The target is a bacterial protein of the histidine phosphatase family, enzymes named for a histidine that carries phosphate during catalysis. The sequence used here may be a single domain of it. The binder is a nanobody, a small single-domain antibody that touches its target through three loops, CDR1 to CDR3, with some help from the framework.

Target sequence: MKMNFIPSFLTYMLLNFSTVLFAANSVETPNLENSINDTQLISGLRHGGYILYFRHGKTNHNTFDSDRINLKNCATQRLLSEEGRKEMSWIGDVIRQLDIKIGAVISSPYCRSIDTATLAFGSTEIHPDLKHTIIADEATMNLQAKALQKMLSKIPTTEGANDVLSAHTANLQEAVGIWPKPEGVAIVFKPEGNSFKYIATIRPTDWQRLLKVAGQ
Starting nanobody: QVQLQESGGGLVQPGGSLRLSCAASGLTSSILATGWFRQAPGKEREFVAMISSDGDDTDYADSVKGRFTISRDNGKNTVYLQMDSLKPEDTAVYYCAARVRIRTTGIYIDLKYSWGQGTQVTVSS

The predicted pose of the binder on its target:
């Protein structure tokens, strides 16, 4: 006798519990479906209280990082391409046109992440725990993942504003199990103090659609 | 769990080439990045190269940059290390390593390395 009812309910209850306490779990490779529609997303971002995690903009993938100690020297790093710089400036313009207020802006010390933040939002603070993690030892990668979870849990302190984090692919994957794709993507989280929820993925090309929705 | 199986080690002359393979099996959806570490006699294990499971992100130790290339197949379960311009200093046991997300009891994330058994590479005239 097949009882699809019981397995479905148990799976639903487990997924709901995990989703409430942790955003999407890492082992269920995220095919990220937005939890709200475009109108709700725009309205929510205008009200504030969200965190936008940006993966740095498009880079020139023919170049590589060659000095992971002196991160202040941009000449030794893979940098934003000309296209990536223009795209991040444009995304910043769209966010302003949508009347979305930005409060704190915090980036990785890598120049591509700093430039992403400054081109879109004007300025940024730097947090070392947002540093690229793909080669970190076991202790360091767990510490950085915990730090990012805490950052994603922190409710923005500027009334009506959203906070921005600008960092890398591996940081988000290791902390919450989300592959942020493509370069320049924003992953929207709702912080709740001691936890957070995944809300939406905004790819660079989605901003044009959001402008159209907001003009209605 | 994740199991890693290395292959492709051997003896090669200075200036030669080898290609290492690492096949992953088990709970491969939990793998975030796969790469290589090496350990020469009397030395500590050191990082060599790493590639993220989505293929977008790679990194190399300074000592192998420009000579070694890490890649992965389209099926996402095998990672390769192409080793060119080999030097006697590259002689070591090479270990495949995967960065793995593990759920423990409760809600907290636990990140670990999973290791292969190693394959010997010897660069000698």
């Amino acid at each position: 006798m097949k009882m699809n009812f019981i397995p479905s309910f148990l799976t639903y209850m487990l997924l709901n519990f995990s989703t409430v306490l942790f955003a999407a779990n890492s082992v269920e490779t995220p095919n990220l479906e937005n939890s709200i529609n475009d109108t709700q997303l725009i309205s929510g971002l205008r009200h504030g209280g969200y965190i936008l995690y940006f993966r740095h903009g498009k880079t020139n993938h023919n170049t590589f990082d060659s000095d992971r100690i002196n991160l202040k020297n941009c000449a030794t790093q893979r940098l934003l391409s000309e296209e990536g710089r223009k795209e991040m400036s444009w995304i910043g313009d769209v966010i302003r046109q949508l009347d979305i207020k930005i409060g704190a802006v915090i980036s990785s010390p890598y120049c591509r992440s700093i430039d992403t933040a400054t081109l879109a939002f004007g300025s940024t603070e730097i947090h070392p725990d947002l540093k690229h993690t793909i080669i970190a030892d076991e202790a360091t990668m767990n510490l950085q993942a915990k730090a990012l979870q805490k950052m994603l849990s922190k409710i923005p302190t500027t009334e009506g504003a959203n906070d921005v984090l600008s960092a890398h692919t591996a940081n988000l994957q290791e902390a919450v199990g989300i592959w942020p794709k493509p370069e320049g993507v924003a992953i929207v989280f709702k912080p709740e103090g001691n936890s957070f929820k995944y809300i939406a993925t905004i790819r660079p090309t989605d901003w044009q659609r959001l402008l159209k929705v907001a003009g209605q | 769990q994740v199991q890693l199986q290395e292959s492709g080690g051997g003896l090669v002359q200075p200036g030669g080439s080898l290609r290492l393979s690492c096949a992953a099996s088990g709970l491969t959806s939990s793998i975030l990045a796969t790469g290589w570490f090496r350990q020469a006699p009397g030395k500590e294990r050191e990082f060599v190269a790493m590639i993220s499971s989505d293929g977008d992100d790679t990194d190399y130790a300074d000592s192998v940059k420009g000579r070694f290339t890490i890649s992965r197949d389209n099926g996402k379960n095998t990672v390769y290390l192409q080793m060119d311009s080999l030097k006697p200093e590259d002689t070591a046991v090479y270990y495949c390593a995967a960065r793995v997300r593990i759920r423990t009891t409760g809600i907290y994330i636990d990140l670990k390395y999973s290791w292969g058994q190693g394959t010997q590479v010897t660069v000698s005239s």

Residues are numbered sequentially along each chain as shown, not by an antibody scheme.

The site on the target is mixed. One side is a helix running from Glu138 to Gln149, with greasy Met141 and polar Asn142. Another is the stretch from Gln173 to Val176, where Glu174 adds negative charge. Between them lies the loop from His132 to Asp137, and at the edges sit Trp179, Lys181, Arg55 and Arg68. In the starting model, CDR3 covers the helix and CDR2 reaches the edges.

Structures and binding outcomes alike are computed here; nothing is measured. Each variant is compared with the baseline, the best design so far, and replaces it only if predicted to bind better.

## Variant 1: R99K

Q: Arg99 sits in CDR3. Its side chain hydrogen-bonds to the target's backbone at Thr133, Ile134 and Ala136, packs against Ile134 and Met141, and forms a salt bridge with Glu174. What happens when lysine takes its place?

A: The change is predicted to improve binding, and R99K joins the baseline. Lys99 keeps the salt bridge, the contact with Met141 and the backbone bonds at Thr133 and Ile134, but loses the bond at Ala136. The surviving positive charge probably explains why the swap is tolerated; the contacts don't show why it is better.

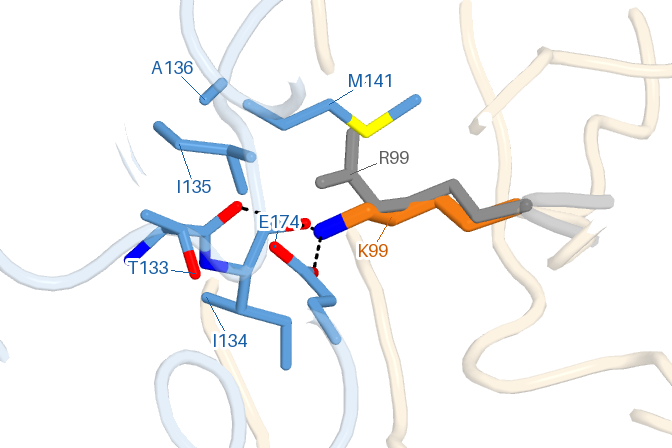
Close-up of R99K, with the old side chain in gray, the new one in orange and target residues including Thr133, Met141 and Glu174 in blue. In every panel, a dashed line is a polar contact in that particular model; the text goes by what most predictions agree on, which may be fewer bonds.

## Variant 2: R101V

Q: Arg101, also in CDR3, lies lightly along the target's Gln173 to Gly177 stretch. Can a short, greasy valine do its job?

A: R101V is predicted to impair binding badly, so the baseline stays. Val101 has no steady contact with the target, and the whole pose shifts. Asp57 in CDR2 also loses its hydrogen bond to the target's His132. A likely reason is the loss of a positive charge near Glu174.

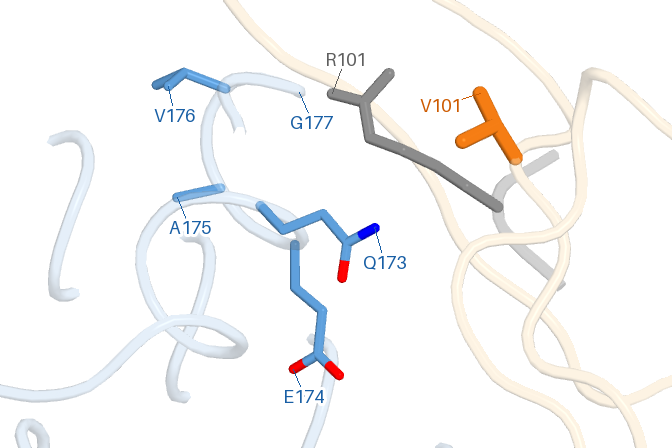
Close-up of R101V beside the target's Gln173, Glu174, Ala175, Val176 and Gly177.

## Variant 3: R101Y

Q: The same Arg101, with the same light contacts, now becomes tyrosine. Does a large aromatic side chain that can still hydrogen-bond fare differently?

A: Binding is again predicted to be much impaired, and the baseline holds. Tyr101 finds no steady contact, the pose shifts, and neighboring Leu111 no longer packs against the target's Asn142. Tyrosine has size and a hydroxyl but no positive charge, which fits the same inference.

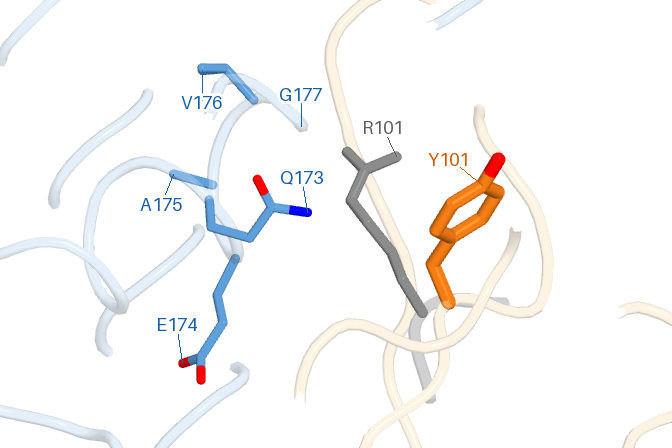
Close-up of R101Y beside the target's Gln173, Glu174, Ala175, Val176 and Gly177.

## Variant 4: L111F

Q: Leu111 in CDR3 packs against the target's Met141, Asn142 and Glu174, and its backbone hydrogen-bonds to Asn142. What does a bulkier phenylalanine do here?

A: This change is predicted to impair binding severely, and it is not kept. Phe111 still packs on Met141 and Glu174 but loses both contacts with Asn142. The pose shifts, and the CDR2 salt bridge from Asp54 to the target's Lys181 disappears. Perhaps the larger ring doesn't fit the space leucine fills.

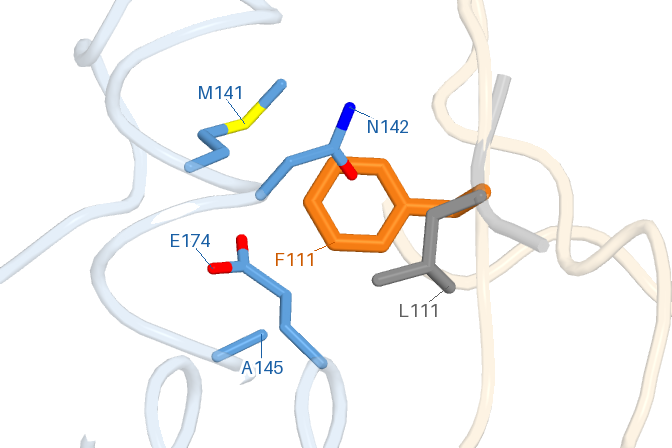
Close-up of L111F near the target's Met141, Asn142, Ala145 and Glu174, with the old binder laid onto the new pose.

## Variant 5: A33G, S52T, D56Y, R103S

Q: Two of these four residues touch the target, both in CDR2: Ser52 packs on Trp179, and Asp56 forms a salt bridge with Arg55. Ala33 in CDR1 and Arg103 in CDR3 have no steady contact. How does the set perform?

A: Together the changes are predicted to impair binding, so none is carried forward. Thr52 only grazes Ile134 and Trp179, while Tyr56 packs on Lys181. Gly33 and Ser103 remain out of contact. Tyrosine has no negative charge to pair with Arg55, a plausible cost, but the set can't show which change matters most.

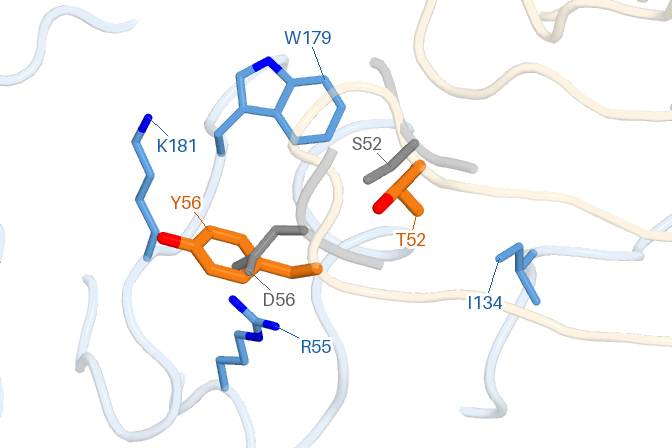
Close-up of S52T and D56Y near the target's Arg55, Ile134, Trp179 and Lys181.

## Variant 6: M50F, D57E, K99V, Y113V

Q: In CDR2, Met50 packs on the target's Ile134, while Asp57 pairs with Arg78 and hydrogen-bonds to His132. In CDR3, Lys99 holds Glu174, and Tyr113 packs on Asp137, Glu138 and Met141 while its side chain bonds to the backbone of Ala136. What if all four change?

A: The set is predicted to impair binding by a wide margin, leaving the baseline as it was. The model doesn't settle on a trustworthy pose, so there are no new contacts to interpret. Valine can't replace the charge of Lys99, which may contribute, but the blame can't be divided.

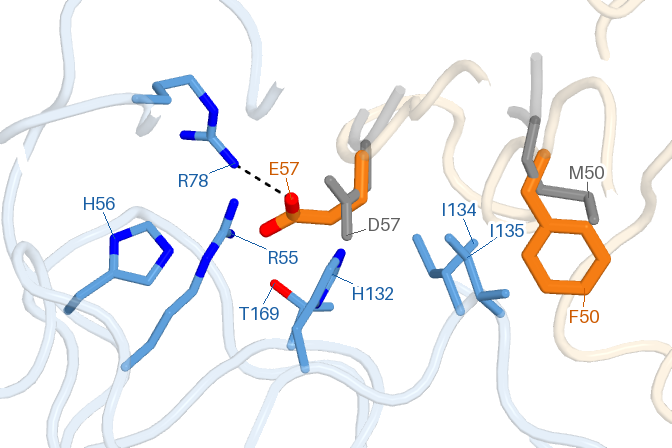
Close-up of M50F and D57E near target residues including Arg55, Arg78, His132 and Ile134.

## Variant 7: I107L

Q: Ile107, in CDR3, just grazes the target's Gln149. Does it matter if the same greasy atoms are arranged as leucine?

A: It does, according to the model: I107L is predicted to improve binding and enters the baseline. Leu107 packs on the target's Phe196, and its backbone hydrogen-bonds to Gln149. Leucine's different branching may let it meet the aromatic ring better.

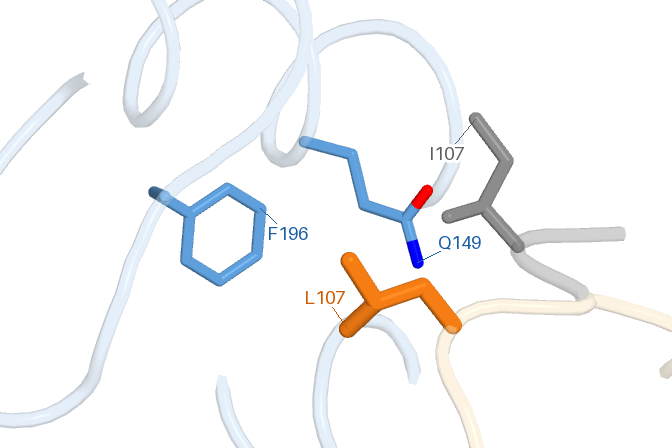
Close-up of I107L near the target's Gln149 and Phe196.

## Variant 8: K99R

Q: With leucine now at 107, Lys99 goes back to arginine. The lysine bonds to the target's backbone at Thr133 and Ile134, packs on Met141 and pairs with Glu174. Does arginine do better in this setting?

A: No, the reversal is predicted to impair binding, and Lys99 stays. Yet Arg99 keeps all those contacts and adds a bond to the backbone of Ala136 and packing on Ile134. The contacts don't explain the result, though it agrees with the first variant.

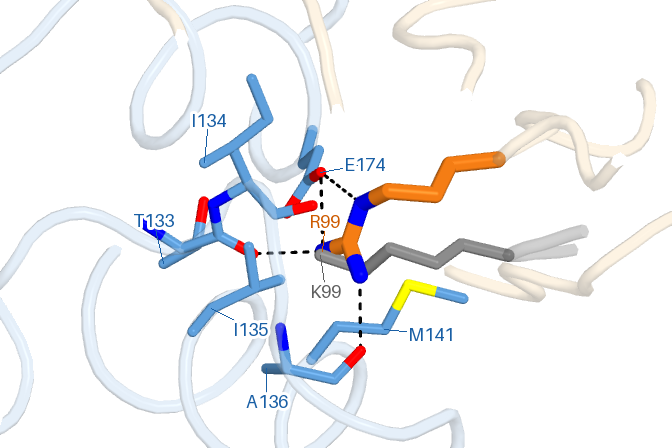
Close-up of K99R near target residues including Thr133, Ile134, Ala136 and Glu174.

## Variant 9: D54K, T104Y, L111F, Y113H

Q: Asp54 in CDR2 packs on the target's Trp179 and pairs with Lys181. In CDR3, Leu111 packs on Met141, Asn142 and Glu174, Tyr113 holds the Ala136 to Met141 region, and Thr104 has no steady contact. What becomes of the interface when all four change?

A: Binding is predicted to be greatly impaired, and the baseline survives. No reliable pose emerges, so the new contacts are unknown. Lys54 would put a positive charge where Asp54 met the positive Lys181, a likely clash of charges, but its share of the loss is unclear.

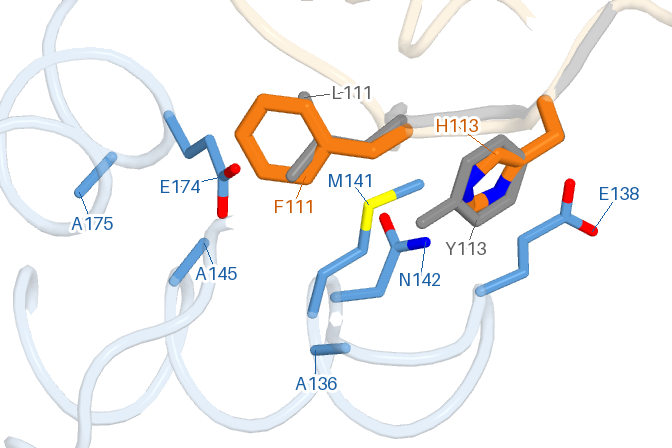
Close-up of L111F and Y113H near target residues including Ala136, Met141 and Asn142, with the variant laid onto the earlier design's pose.

## Variant 10: L32F, D110N, L111T, Y113F

Q: Leu32 in CDR1 packs on the target's Gln173 and Glu174. In CDR3, Asp110 grazes Asn142, while Leu111 and Tyr113 make the contacts already described. Can this gentler-looking set hold the site?

A: It is predicted to impair binding heavily, so the baseline is unchanged. Phe32 keeps its contacts and Asn110 has none that last. Thr111 holds Met141 and the backbone bond to Asn142, but no longer packs on Glu174. Phe113 packs on Glu138 and Met141 without the bond to Ala136, as expected for a side chain with no hydroxyl. No single change can be blamed.

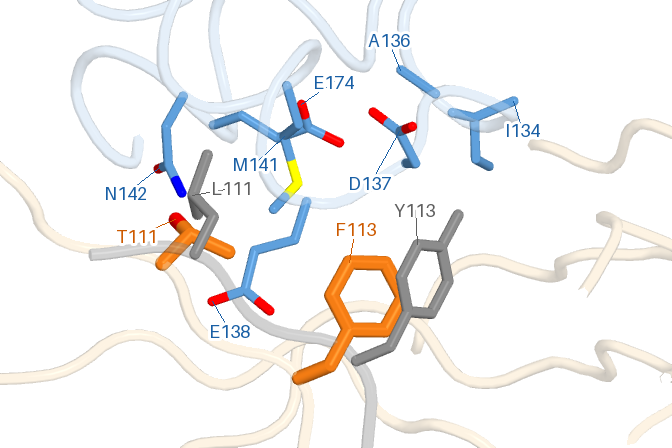
Close-up of L111T and Y113F near target residues including Ala136, Glu138, Met141 and Asn142.

## Variant 11: L32F, D59E, G106T, I109V

Q: L32F returns in new company. Asp59 in CDR2 pairs with the target's Arg68 and packs on Ile135, though it sits near the like-charged Asp65. In CDR3, Ile109 packs on Ala145, Lys146 and Gln149, and Gly106 has no steady contact. What does this combination do?

A: The set is predicted to improve binding, and all four changes join the baseline. Phe32 adds Trp179 to its contacts, Thr106 packs on Phe196, and Val109 keeps what isoleucine had. Glu59 retains the salt bridge and also packs on His132 and Ile134, probably because it is longer than aspartate. Which change helps most is unresolved.

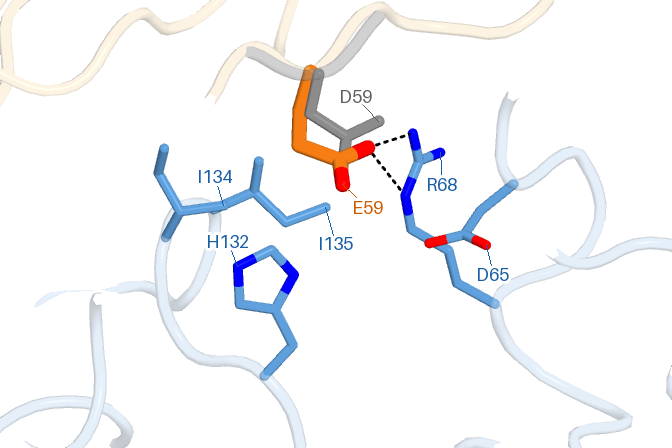
Close-up of D59E near the target's Asp65, Arg68, His132, Ile134 and Ile135.

## Variant 12: R101I

Q: In the new baseline, Arg101 hydrogen-bonds to the target's backbone at Gln173 and Glu174 and to the side chain of Gln173. Can isoleucine stand in?

A: R101I is predicted to impair binding strongly and is dropped. Ile101 merely brushes Gln173, and the pose shifts. Its greasy side chain can neither hydrogen-bond nor offer charge near Glu174, the likeliest reason.

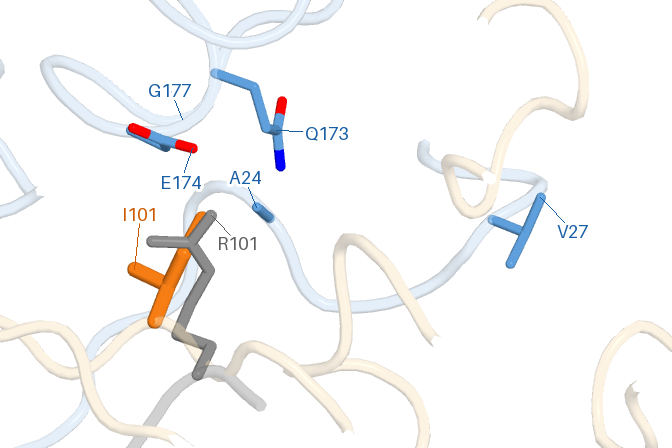
Close-up of R101I near target residues including Gln173, Glu174 and Gly177.

## Variant 13: R101M

Q: Methionine is longer and more flexible than isoleucine. Is that enough to replace Arg101 and its hydrogen bonds to Gln173 and Glu174?

A: Not in the prediction: binding is impaired, though less drastically than with the other replacements at 101, and arginine stays. Met101 packs on Glu174 but makes none of the hydrogen bonds. Length may recover some contact, while the missing charge still costs.

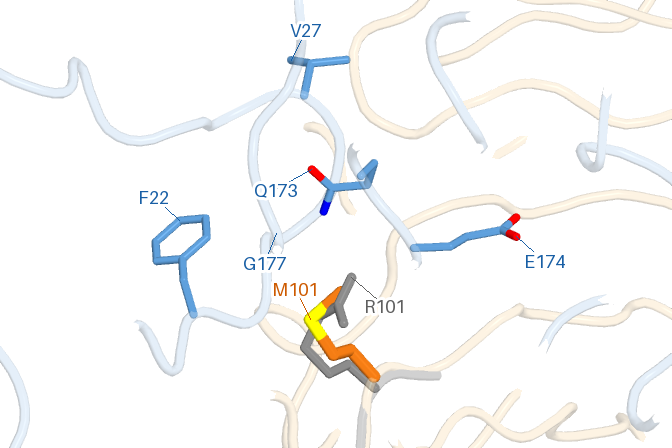
Close-up of R101M near target residues including Gln173, Glu174 and Gly177.

## Variant 14: S52K

Q: Ser52, a small CDR2 residue, packs on the target's Trp179. Would a long, charged lysine gain more?

A: S52K is predicted to impair binding sharply, and serine remains. Lys52 does touch more, packing on Ile134, Thr169 and Trp179. But Phe32 loses Trp179, Asp56 loses its salt bridge with Arg55, and Asp57 loses its bond to His132. The bulkier side chain probably disturbs its neighbors.

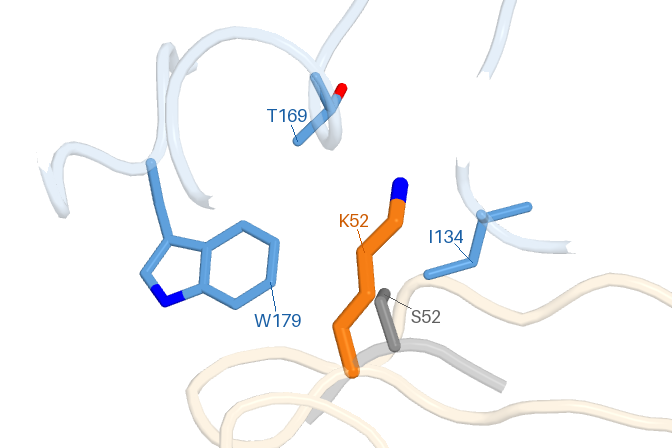
Close-up of S52K near the target's Ile134, Thr169 and Trp179.

## Variant 15: L107M

Q: Leu107 now only grazes the target's Gln149 and Asn194. Does methionine change anything?

A: Hardly: predicted binding is about the same, so the baseline keeps leucine. Met107 packs on Ser195 instead. Both side chains are greasy and similar in size, which may be why they are interchangeable.

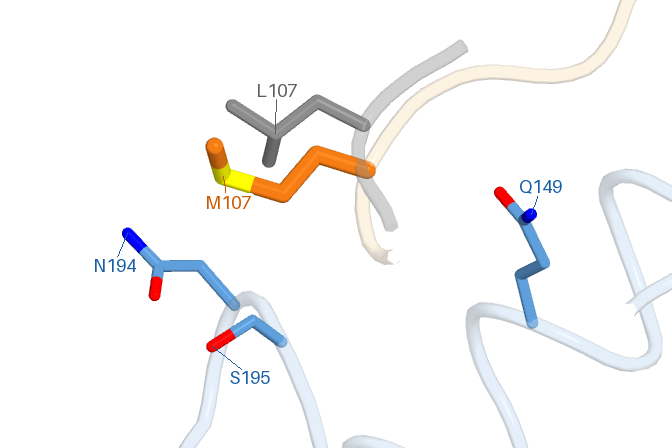
Close-up of L107M near the target's Gln149, Asn194 and Ser195.

## Variant 16: Y113N

Q: Tyr113 has so far changed only in company. Its side chain bonds to the backbone of Ala136 and packs on Asp137, Glu138 and Met141, and its own backbone bonds to Glu138. What does asparagine do alone?

A: Y113N is predicted to impair binding severely, and tyrosine stays. Asn113 keeps only the backbone bond to Glu138. Asparagine is polar but small and lacks an aromatic ring, so it probably can't fill tyrosine's place.

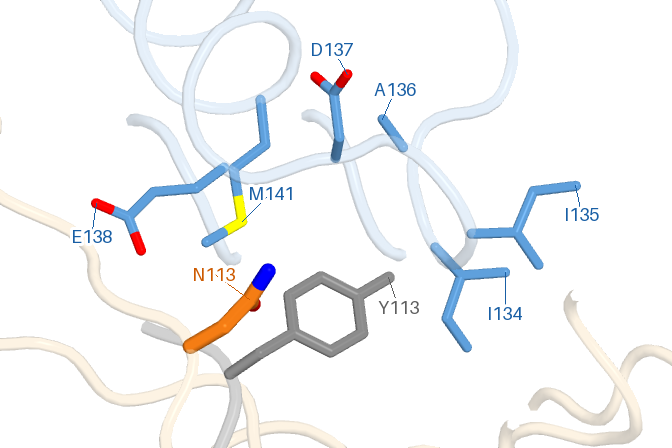
Close-up of Y113N near target residues including Ala136, Asp137, Glu138 and Met141.

## The overall best

The best design is the baseline set by variant 11. It carries L32F, D59E, R99K, G106T, I107L and I109V, and is predicted to bind far better than the starting nanobody.

Final nanobody: QVQLQESGGGLVQPGGSLRLSCAASGLTSSIFATGWFRQAPGKEREFVAMISSDGDDTEYADSVKGRFTISRDNGKNTVYLQMDSLKPEDTAVYYCAAKVRIRTTTLYVDLKYSWGQGTQVTVSS

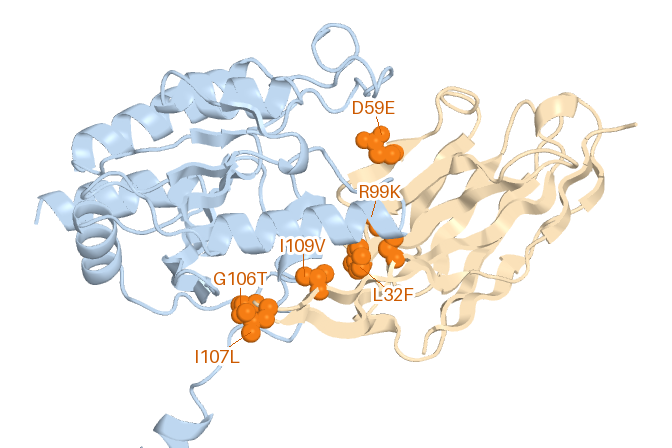
The whole final complex, with the target in pale blue, the binder in pale orange and the side chains that differ from the start as orange spheres.

## What this target wants from a binder

The predictions favor a CDR3 that combines positive charge, a snug greasy contact and one well-placed tyrosine. Position 101 wants arginine beside Gln173 and Glu174; valine, tyrosine, isoleucine and methionine all lose there. Position 99 favors lysine over arginine in both comparisons, for reasons the contacts leave open. Position 113 wants tyrosine's ring and hydroxyl against Ala136 to Met141: asparagine fails alone, and valine, histidine and phenylalanine appear only in losing sets. Position 111 favors leucine over phenylalanine, while threonine is untested alone. Position 107 accepts leucine or methionine, with leucine ahead of isoleucine.

In CDR2, the predictions favor a small residue at 52 and warn against lysine. Acidic residues at 54, 56 and 59 suit the target's Lys181, Arg55 and Arg68, though changes there were tested only in groups. The glutamate at 59, like the changes at 32, 106 and 109, belongs to a winning set whose credit can't be divided.

Above all, avoid trading arginine 101 for an uncharged side chain, crowding positions 52 and 111, or judging a change by how many contacts it adds: both K99R and S52K gain some and are still predicted to bind worse.